The binder covered a surface of strands and loops on a YdhG-like domain-containing protein from Sorangium, where a group of aromatic side chains lay beside a mixture of acidic and basic ones. It was a nanobody of 126 residues, and all three of its CDR loops reached the target. All structures and effects on binding described here were computed, and none has been tested experimentally.

Target sequence: MSEDPAVAALLSEYPPAAQQLTLRVRKLLLRIIPDVHEHVFPGWRIISFRMGDAQKHQICWLAPQRFGVNLGFEHGAELPDPGGLLTGDAKRARNVHIRSAKDVDVAKIAALVAAAVELRRDR

Starting nanobody sequence: QVQLVESGGGLVQPGGSLRLSCAASGFSFDDEDIELIGWFRQAPGQGLEAVAAISDAFGRTYYADSVKGRFTISRDNSKNTLYLQMNSLRAEDTAVYYCAASEEPVDPYDPGYTYWGQGTLVTVSS

The predicted pose of the binder on its target:
Amino acid sequence: MSEDPAVAALLSEYPPAAQQLTLRVRKLLLRIIPDVHEHVFPGWRIISFRMGDAQKHQICWLAPQRFGVNLGFEHGAELPDPGGLLTGDAKRARNVHIRSAKDVDVAKIAALVAAAVELRRDR
Amino acid sequence: QVQLVESGGGLVQPGGSLRLSCAASGFSFDDEDIELIGWFRQAPGQGLEAVAAISDAFGRTYYADSVKGRFTISRDNSKNTLYLQMNSLRAEDTAVYYCAASEEPVDPYDPGYTYWGQGTLVTVSS
């Protein structure tokens, strides 16, 4: 259960299954991103996850959907994706579409997040 | 030496249309350092209101409820230009319209964008 009022307010706009999937992935992200800073952008309808104190760039975001949640990566076009999880054709951003508990492949998601963390560390 | 220059404002009757343009120089709208680009407006005696915005970082577009279905934000990266197509204009749309871009990840309606244009006046009156 989230204790962050901003997260709760955002999720309250979505069906319970989407809320549960979002919270499940959120818990994973908070555990695996070093020095993580979470910020809700109500206007964009996302939860942003940043690493570190001085950097403004996010590692990823969660965007609740009516039937699930999207896990977005700002520089997703540069990430290795051996699992084939990333979708989209934007110049830089990519999304993982999570529609059920089966889509929460912890190992594959953690690998993408770790790669995103490494991309930001020395760039 | 970043510059944003709006054009296309003017006088129009209710129900009419206008297309605003914003030419950027000193940076590209699709630079990876640019998180957001958008349009704000300020009516006489009123605060600054966000109208529409695009975030490449989040892959999303924002519209204020007051303009949804009537206004369309778009861009042409080859011309480094942001557009606002305004249809079905109302007297309440009368305002100075500003183009803005942000290097910081803020909400679309946050007035803390990094760069601002000088504004272009739109007057909707019979």

Residues were numbered sequentially along each chain, without an antibody scheme. At the start, CDR1 met the target's charged region around E74, K91 and R92. CDR2 placed F58 against target F41, W44, I46, Q58 and W61, while CDR3 formed hydrogen bonds to the target loop containing G43 and W44.

Trial 1 made the change G59D in CDR2, and predicted affinity for the target improved. The glycine had made no lasting contact, whereas the aspartate rested against target W61 and A93. Binder E32 also gained a salt bridge to target R123. The new side chain probably helped by covering surface that glycine had left unused. This variant became the current lead.

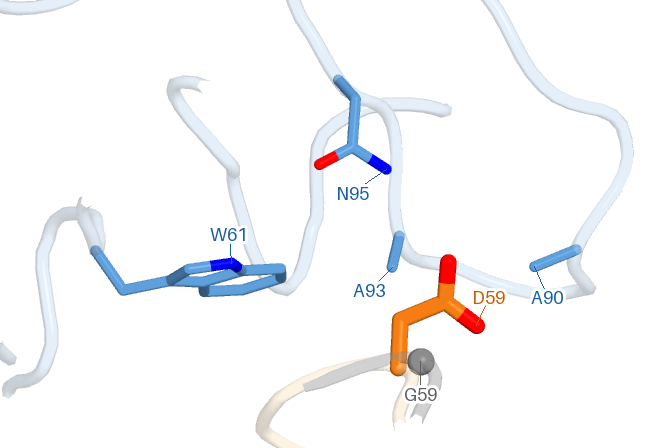
G59D beside target W61, A90, A93 and N95, with the old side chain in gray, the new one in orange and target residues in blue. These views use one predicted model apiece and draw its polar contacts as dashes; the text follows the consensus of the predictions, so the two can differ.

In trial 2, the CDR2 variant R60W was predicted to be a far weaker binder than the current lead. The arginine had lain along target W44 and I46 and formed a hydrogen bond to the W44 backbone. Tryptophan kept only the packing against W44, and binder D59 lost touch with target W61. A rigid ring apparently could not replace a flexible chain that both packed and offered a polar tip. R60 was retained.

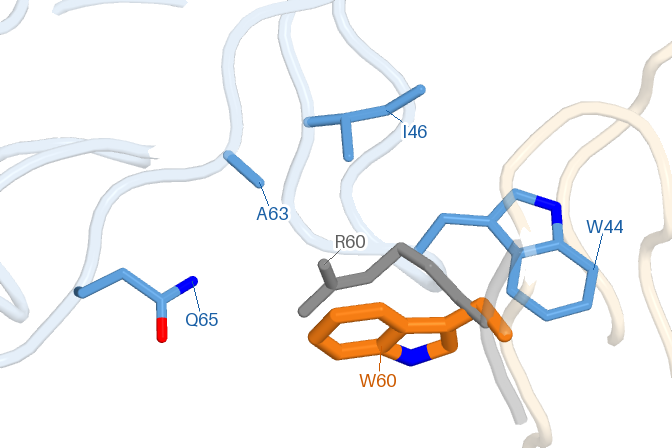
R60W with target W44, I46, A63 and Q65.

T61I, in trial 3, was computed to be neutral for binding. Threonine and isoleucine alike only grazed target W44 from this CDR2 position, so the extra hydrophobic surface presumably had little to cover. The change was set aside.

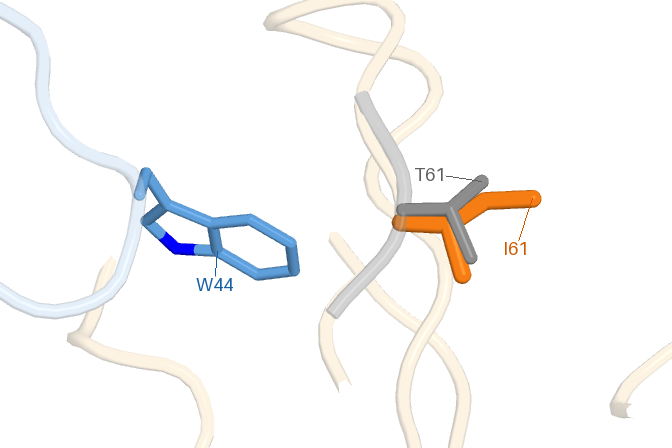
T61I near target W44.

For trial 4, the calculations indicated that E35K in CDR1 favored complex formation. The glutamate had held its negative charge close to that of target E74. Lysine formed a salt bridge with the same residue, and binder D59 gained a hydrogen bond to target N95. Turning a repulsion into an attraction was the likeliest source of the benefit, and E35K joined G59D in the current lead.

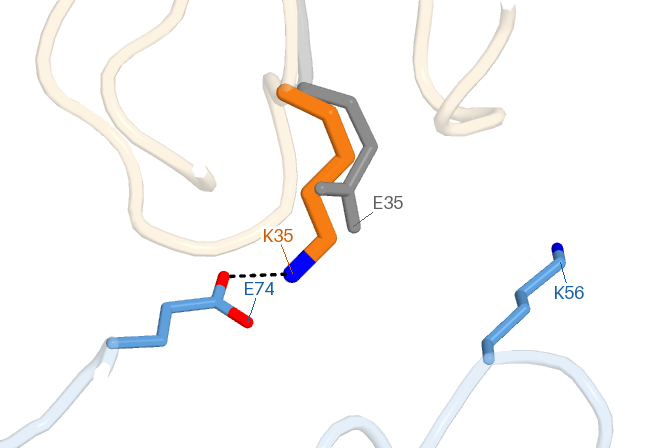
E35K with target K56 and E74.

Predicted affinity was essentially unchanged after E32Q in trial 5. This CDR1 glutamate had touched target H75 and R92 and formed a salt bridge to R123, but also sat near the target's acidic E78. Glutamine kept the R92 contact and made a hydrogen bond to R123. Removing the charge thus removed both an attraction and a repulsion, which may have offset each other. E32 stayed.

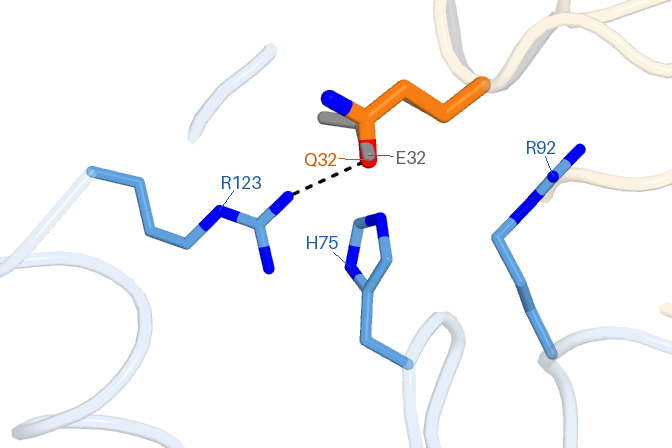
E32Q with target H75, R92 and R123.

As a variant of the current lead, P105L in trial 6 was modeled as a stronger binder. The CDR3 proline had only brushed target F41, while leucine settled against both F41 and Q58. Binder A57 also picked up contact with target E74. The longer nonpolar side chain seemed better able to reach the aromatic ring, and P105L was carried forward with G59D and E35K.

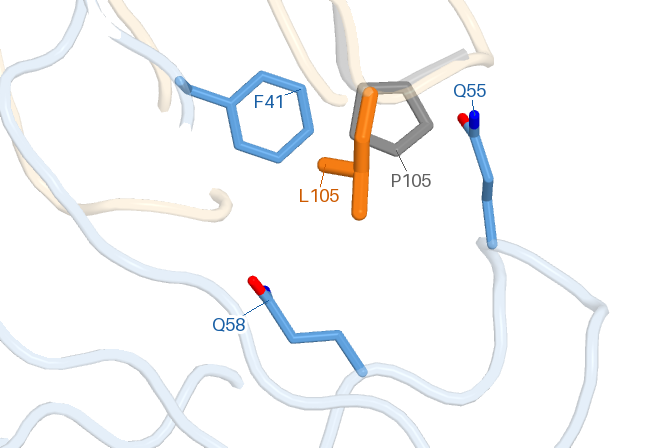
P105L with target F41, Q55 and Q58.

In trial 7, D107T was predicted to be unfavorable for binding. The CDR3 aspartate had leaned on target F41 and accepted a hydrogen bond from the backbone of target G43. Threonine made only glancing contacts, and binder L105 lost its packing against F41 too. Although polar, the branched side chain appeared unable to anchor the loop in the same way, so D107 was kept.

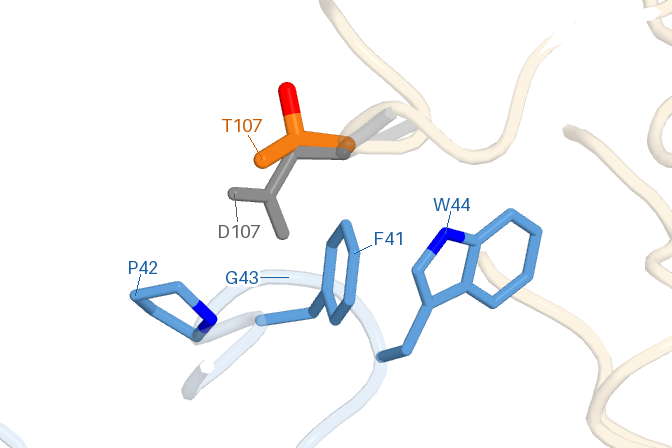
D107T with target F41, P42, G43 and W44.

The calculations for trial 8 indicated that E32S was neutral toward complex formation. Serine still touched target R92 but gave up the contacts with H75 and R123, along with the repulsion from E78. Its tolerance suggested that the long acidic side chain brought little net benefit. The current lead stood.

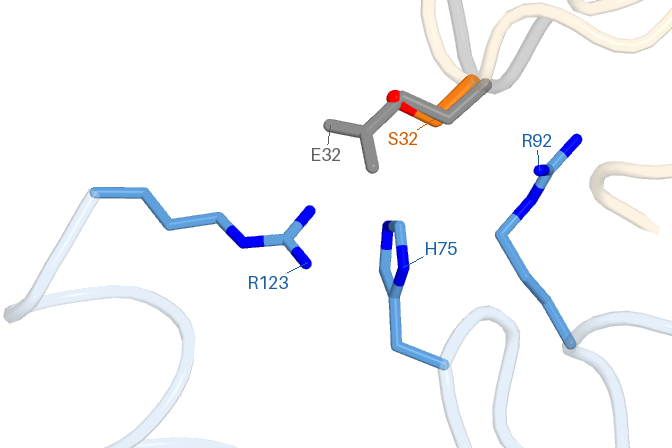
E32S with target H75, R92 and R123.

After D30E in CDR1, in trial 9, the expected affinity remained about the same. Both acids formed a salt bridge to target K91 and a backbone hydrogen bond to target R92, the flexible lysine perhaps accommodating the added length. Binder E32 was no longer close to target E78, but this brought no evident gain, and the change was not adopted.

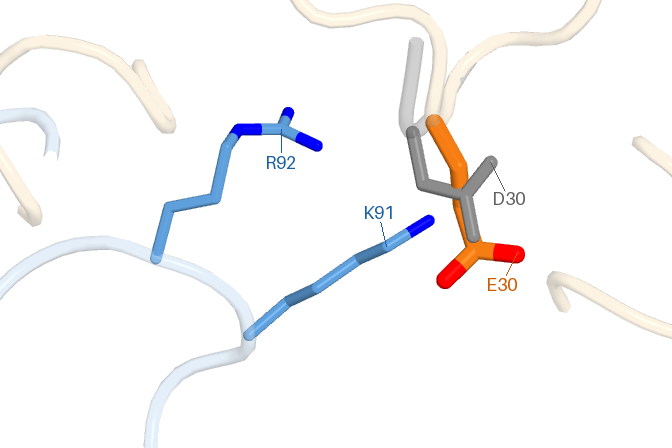
D30E with target K91 and R92.

The E32D variant of trial 10 was predicted to bind about as well as the current lead. Aspartate preserved the contacts with target H75, R92 and R123, adding a hydrogen bond to H75 and a salt bridge to R92. However, it exchanged one acidic target neighbor, E78, for another, E74. That repulsion, or the cost of stripping water from charged groups, may have absorbed the gains. E32 again remained.

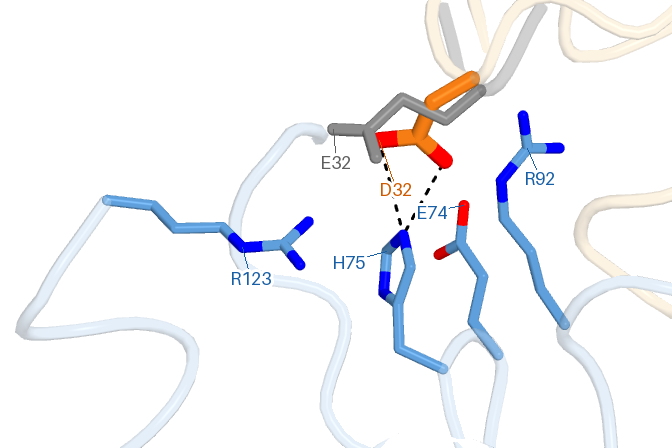
E32D with target E74, H75, R92 and R123.

V106R, in trial 11, was neutral for binding in the model. This CDR3 residue bonded to target W44 through its own backbone, and arginine did so just as valine had. A contact independent of the side chain would explain why so different a residue was tolerated. The change was not kept.

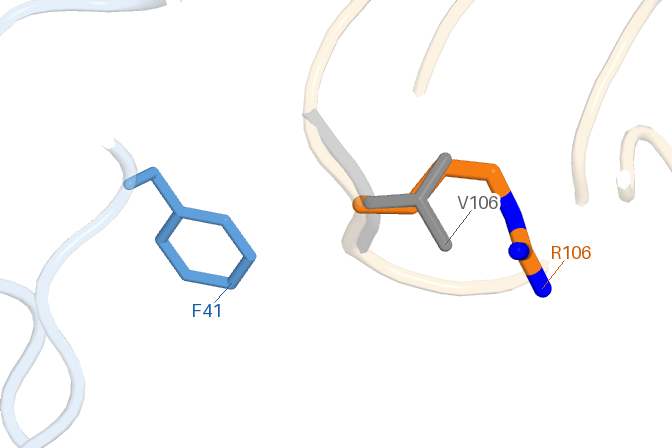
V106R near target F41.

In trial 12, the calculations indicated that L36E in CDR1 neither favored nor disfavored complex formation. Glutamate lay against target W44 as leucine had, and added a hydrogen bond to it. Binder F58 gained contact with target S48, and binder D107 and Y109 with target P42, but Y109 lost its hydrogen bond to the target's G43 backbone. Gains and losses seemed to balance, and L36 stayed.

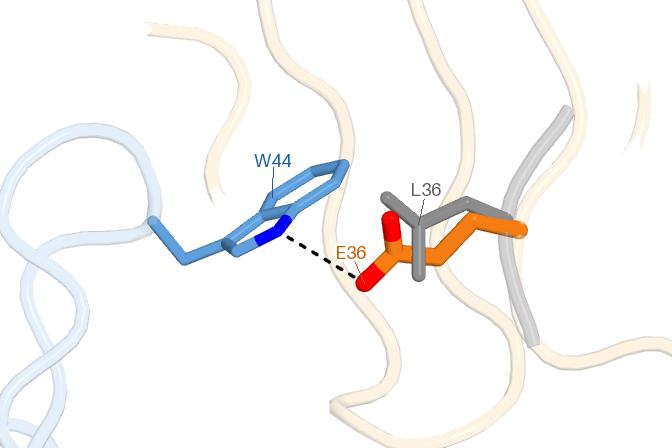
L36E beside target W44.

Computed affinity was about the same after L105Y in trial 13. Tyrosine retained leucine's contacts with target F41 and Q58 and extended to target Q55, K56 and E74, forming a hydrogen bond with E74. Meanwhile, binder F58 lost contact with target W61. The wider reach may have been paid for by a poorer fit nearby, and leucine was retained.

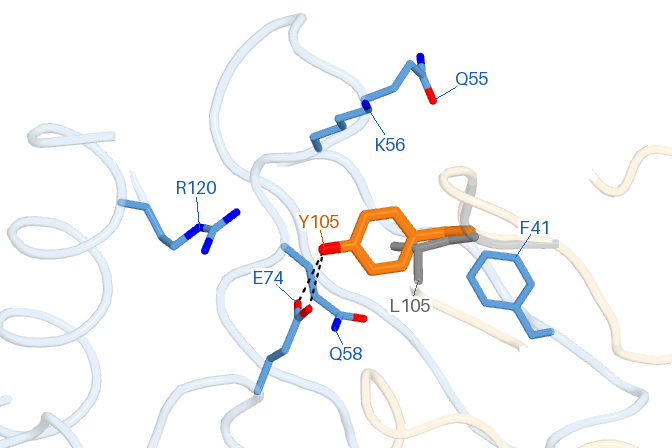
L105Y with target F41, Q55, K56, Q58, E74 and R120.

As a variant of the current lead, A53V in trial 14 was expected to be an equally effective binder. Both alanine and valine met target W44 from this CDR2 position. There seemed to be room for a slightly larger side chain, but it found no new partner and was not carried forward.

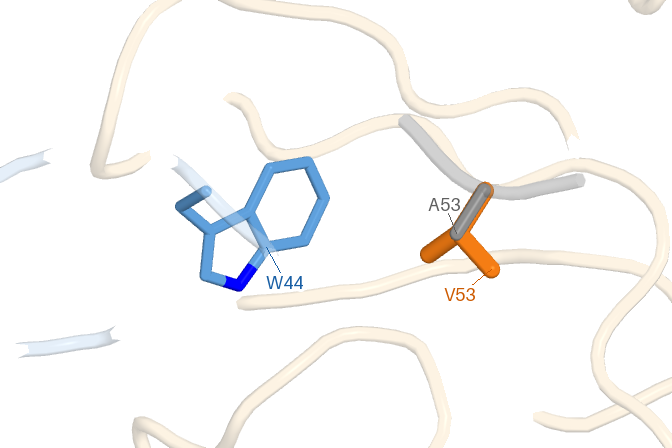
A53V beside target W44.

D31A, in trial 15, was predicted to be neutral for binding. The CDR1 aspartate had made a backbone hydrogen bond to target R92, which alanine scarcely touched. Neighboring binder E32 lost its packing against R92 and its proximity to target E78, while gaining a hydrogen bond to target H75 and a salt bridge to target R120. This rearrangement may have compensated for the lost bond. D31 was left in place.

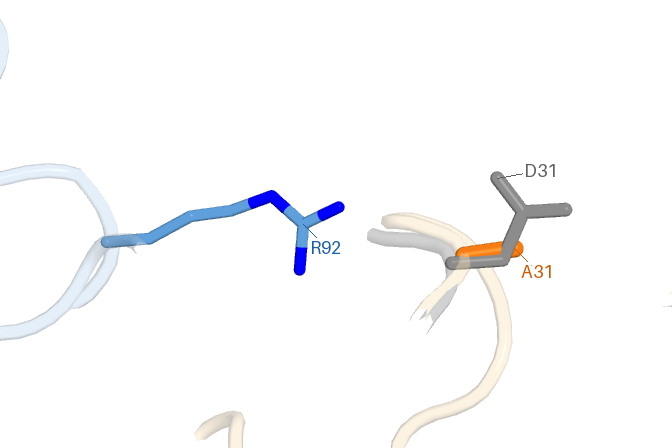
D31A near target R92.

For trial 16, the calculations indicated that D107L disfavored complex formation. Leucine preserved the packing against target F41 but could not accept the hydrogen bond from target G43, and binder Y109 also lost its bond to that backbone. Packing alone therefore appeared insufficient at this position, and the change was discarded.

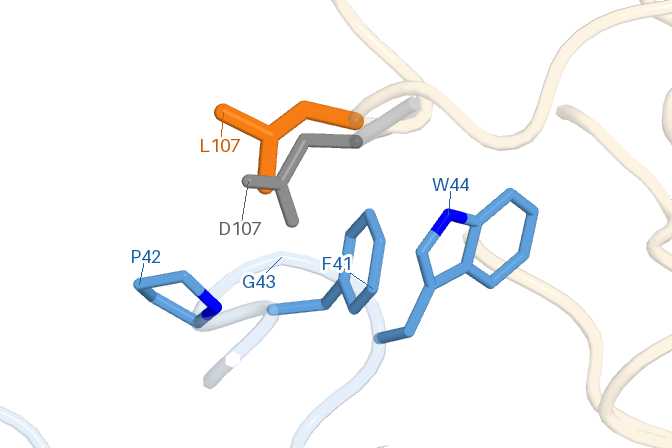
D107L with target F41, P42, G43 and W44.

Predicted affinity held roughly steady after F58V in trial 17. Valine maintained the CDR2 contacts with target W44, I46 and W61 but no longer reached target F41 or Q58, and binder L105 also lost contact with Q58. The contacts did not explain why these losses cost so little. The current lead kept F58.

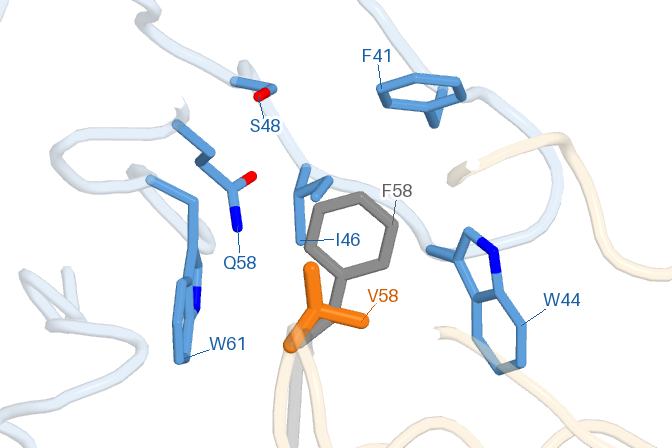
F58V with target F41, W44, I46, S48, Q58 and W61.

In trial 18, the D107G variant was modeled as a weaker binder than the current lead. Glycine lacked the hydrogen bond to target G43 and only skimmed target F41 and W44, while binder L105 lost its packing against F41. Threonine, leucine and glycine had all removed the G43 bond, making its loss the simplest shared explanation. D107 was retained.

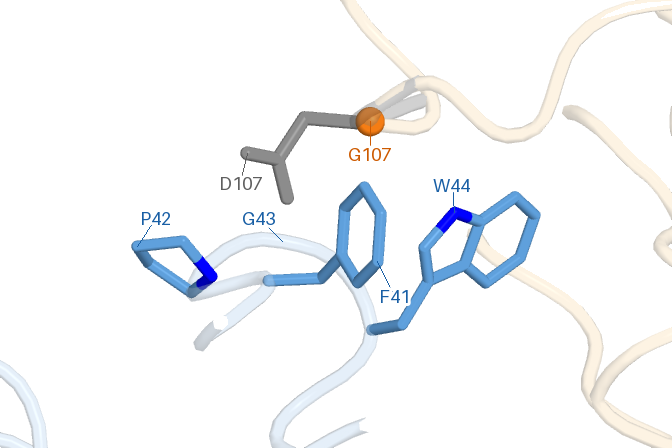
D107G with target F41, P42, G43 and W44.

The best design overall was the one from trial 6, which combined G59D, E35K and P105L. It was predicted to bind far better than the starting nanobody, and its interface was modeled with confidence.

Final nanobody sequence: QVQLVESGGGLVQPGGSLRLSCAASGFSFDDEDIKLIGWFRQAPGQGLEAVAAISDAFDRTYYADSVKGRFTISRDNSKNTLYLQMNSLRAEDTAVYYCAASEELVDPYDPGYTYWGQGTLVTVSS

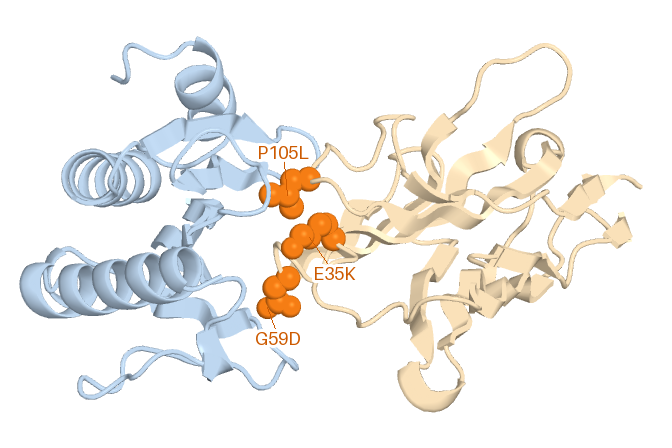
The whole final complex, with the target in pale blue, the binder in pale orange and the side chains that differ from the start as orange spheres.

Taken together, the predictions favored a binder that surrounded target W44 and formed hydrogen bonds to the backbone of its loop. Among the positions varied, binder R60 and D107 carried this interaction most clearly, each combining packing with a well-placed polar group. Around them, the predictions favored aspartate over glycine at 59 against target W61 and A93, lysine at 35 opposite target E74, and leucine or tyrosine at 105 to reach target F41 and Q58. Position 58 accepted either phenylalanine or the smaller hydrophobic valine, while binder positions 30, 31, 32, 36, 53, 61 and 106 tolerated the changes tried without clear benefit, even when contacts were added. The features to avoid, according to the models, were an acid at 35, a tryptophan in place of R60, and a residue at 107 unable to keep the hydrogen bond to the backbone of target G43.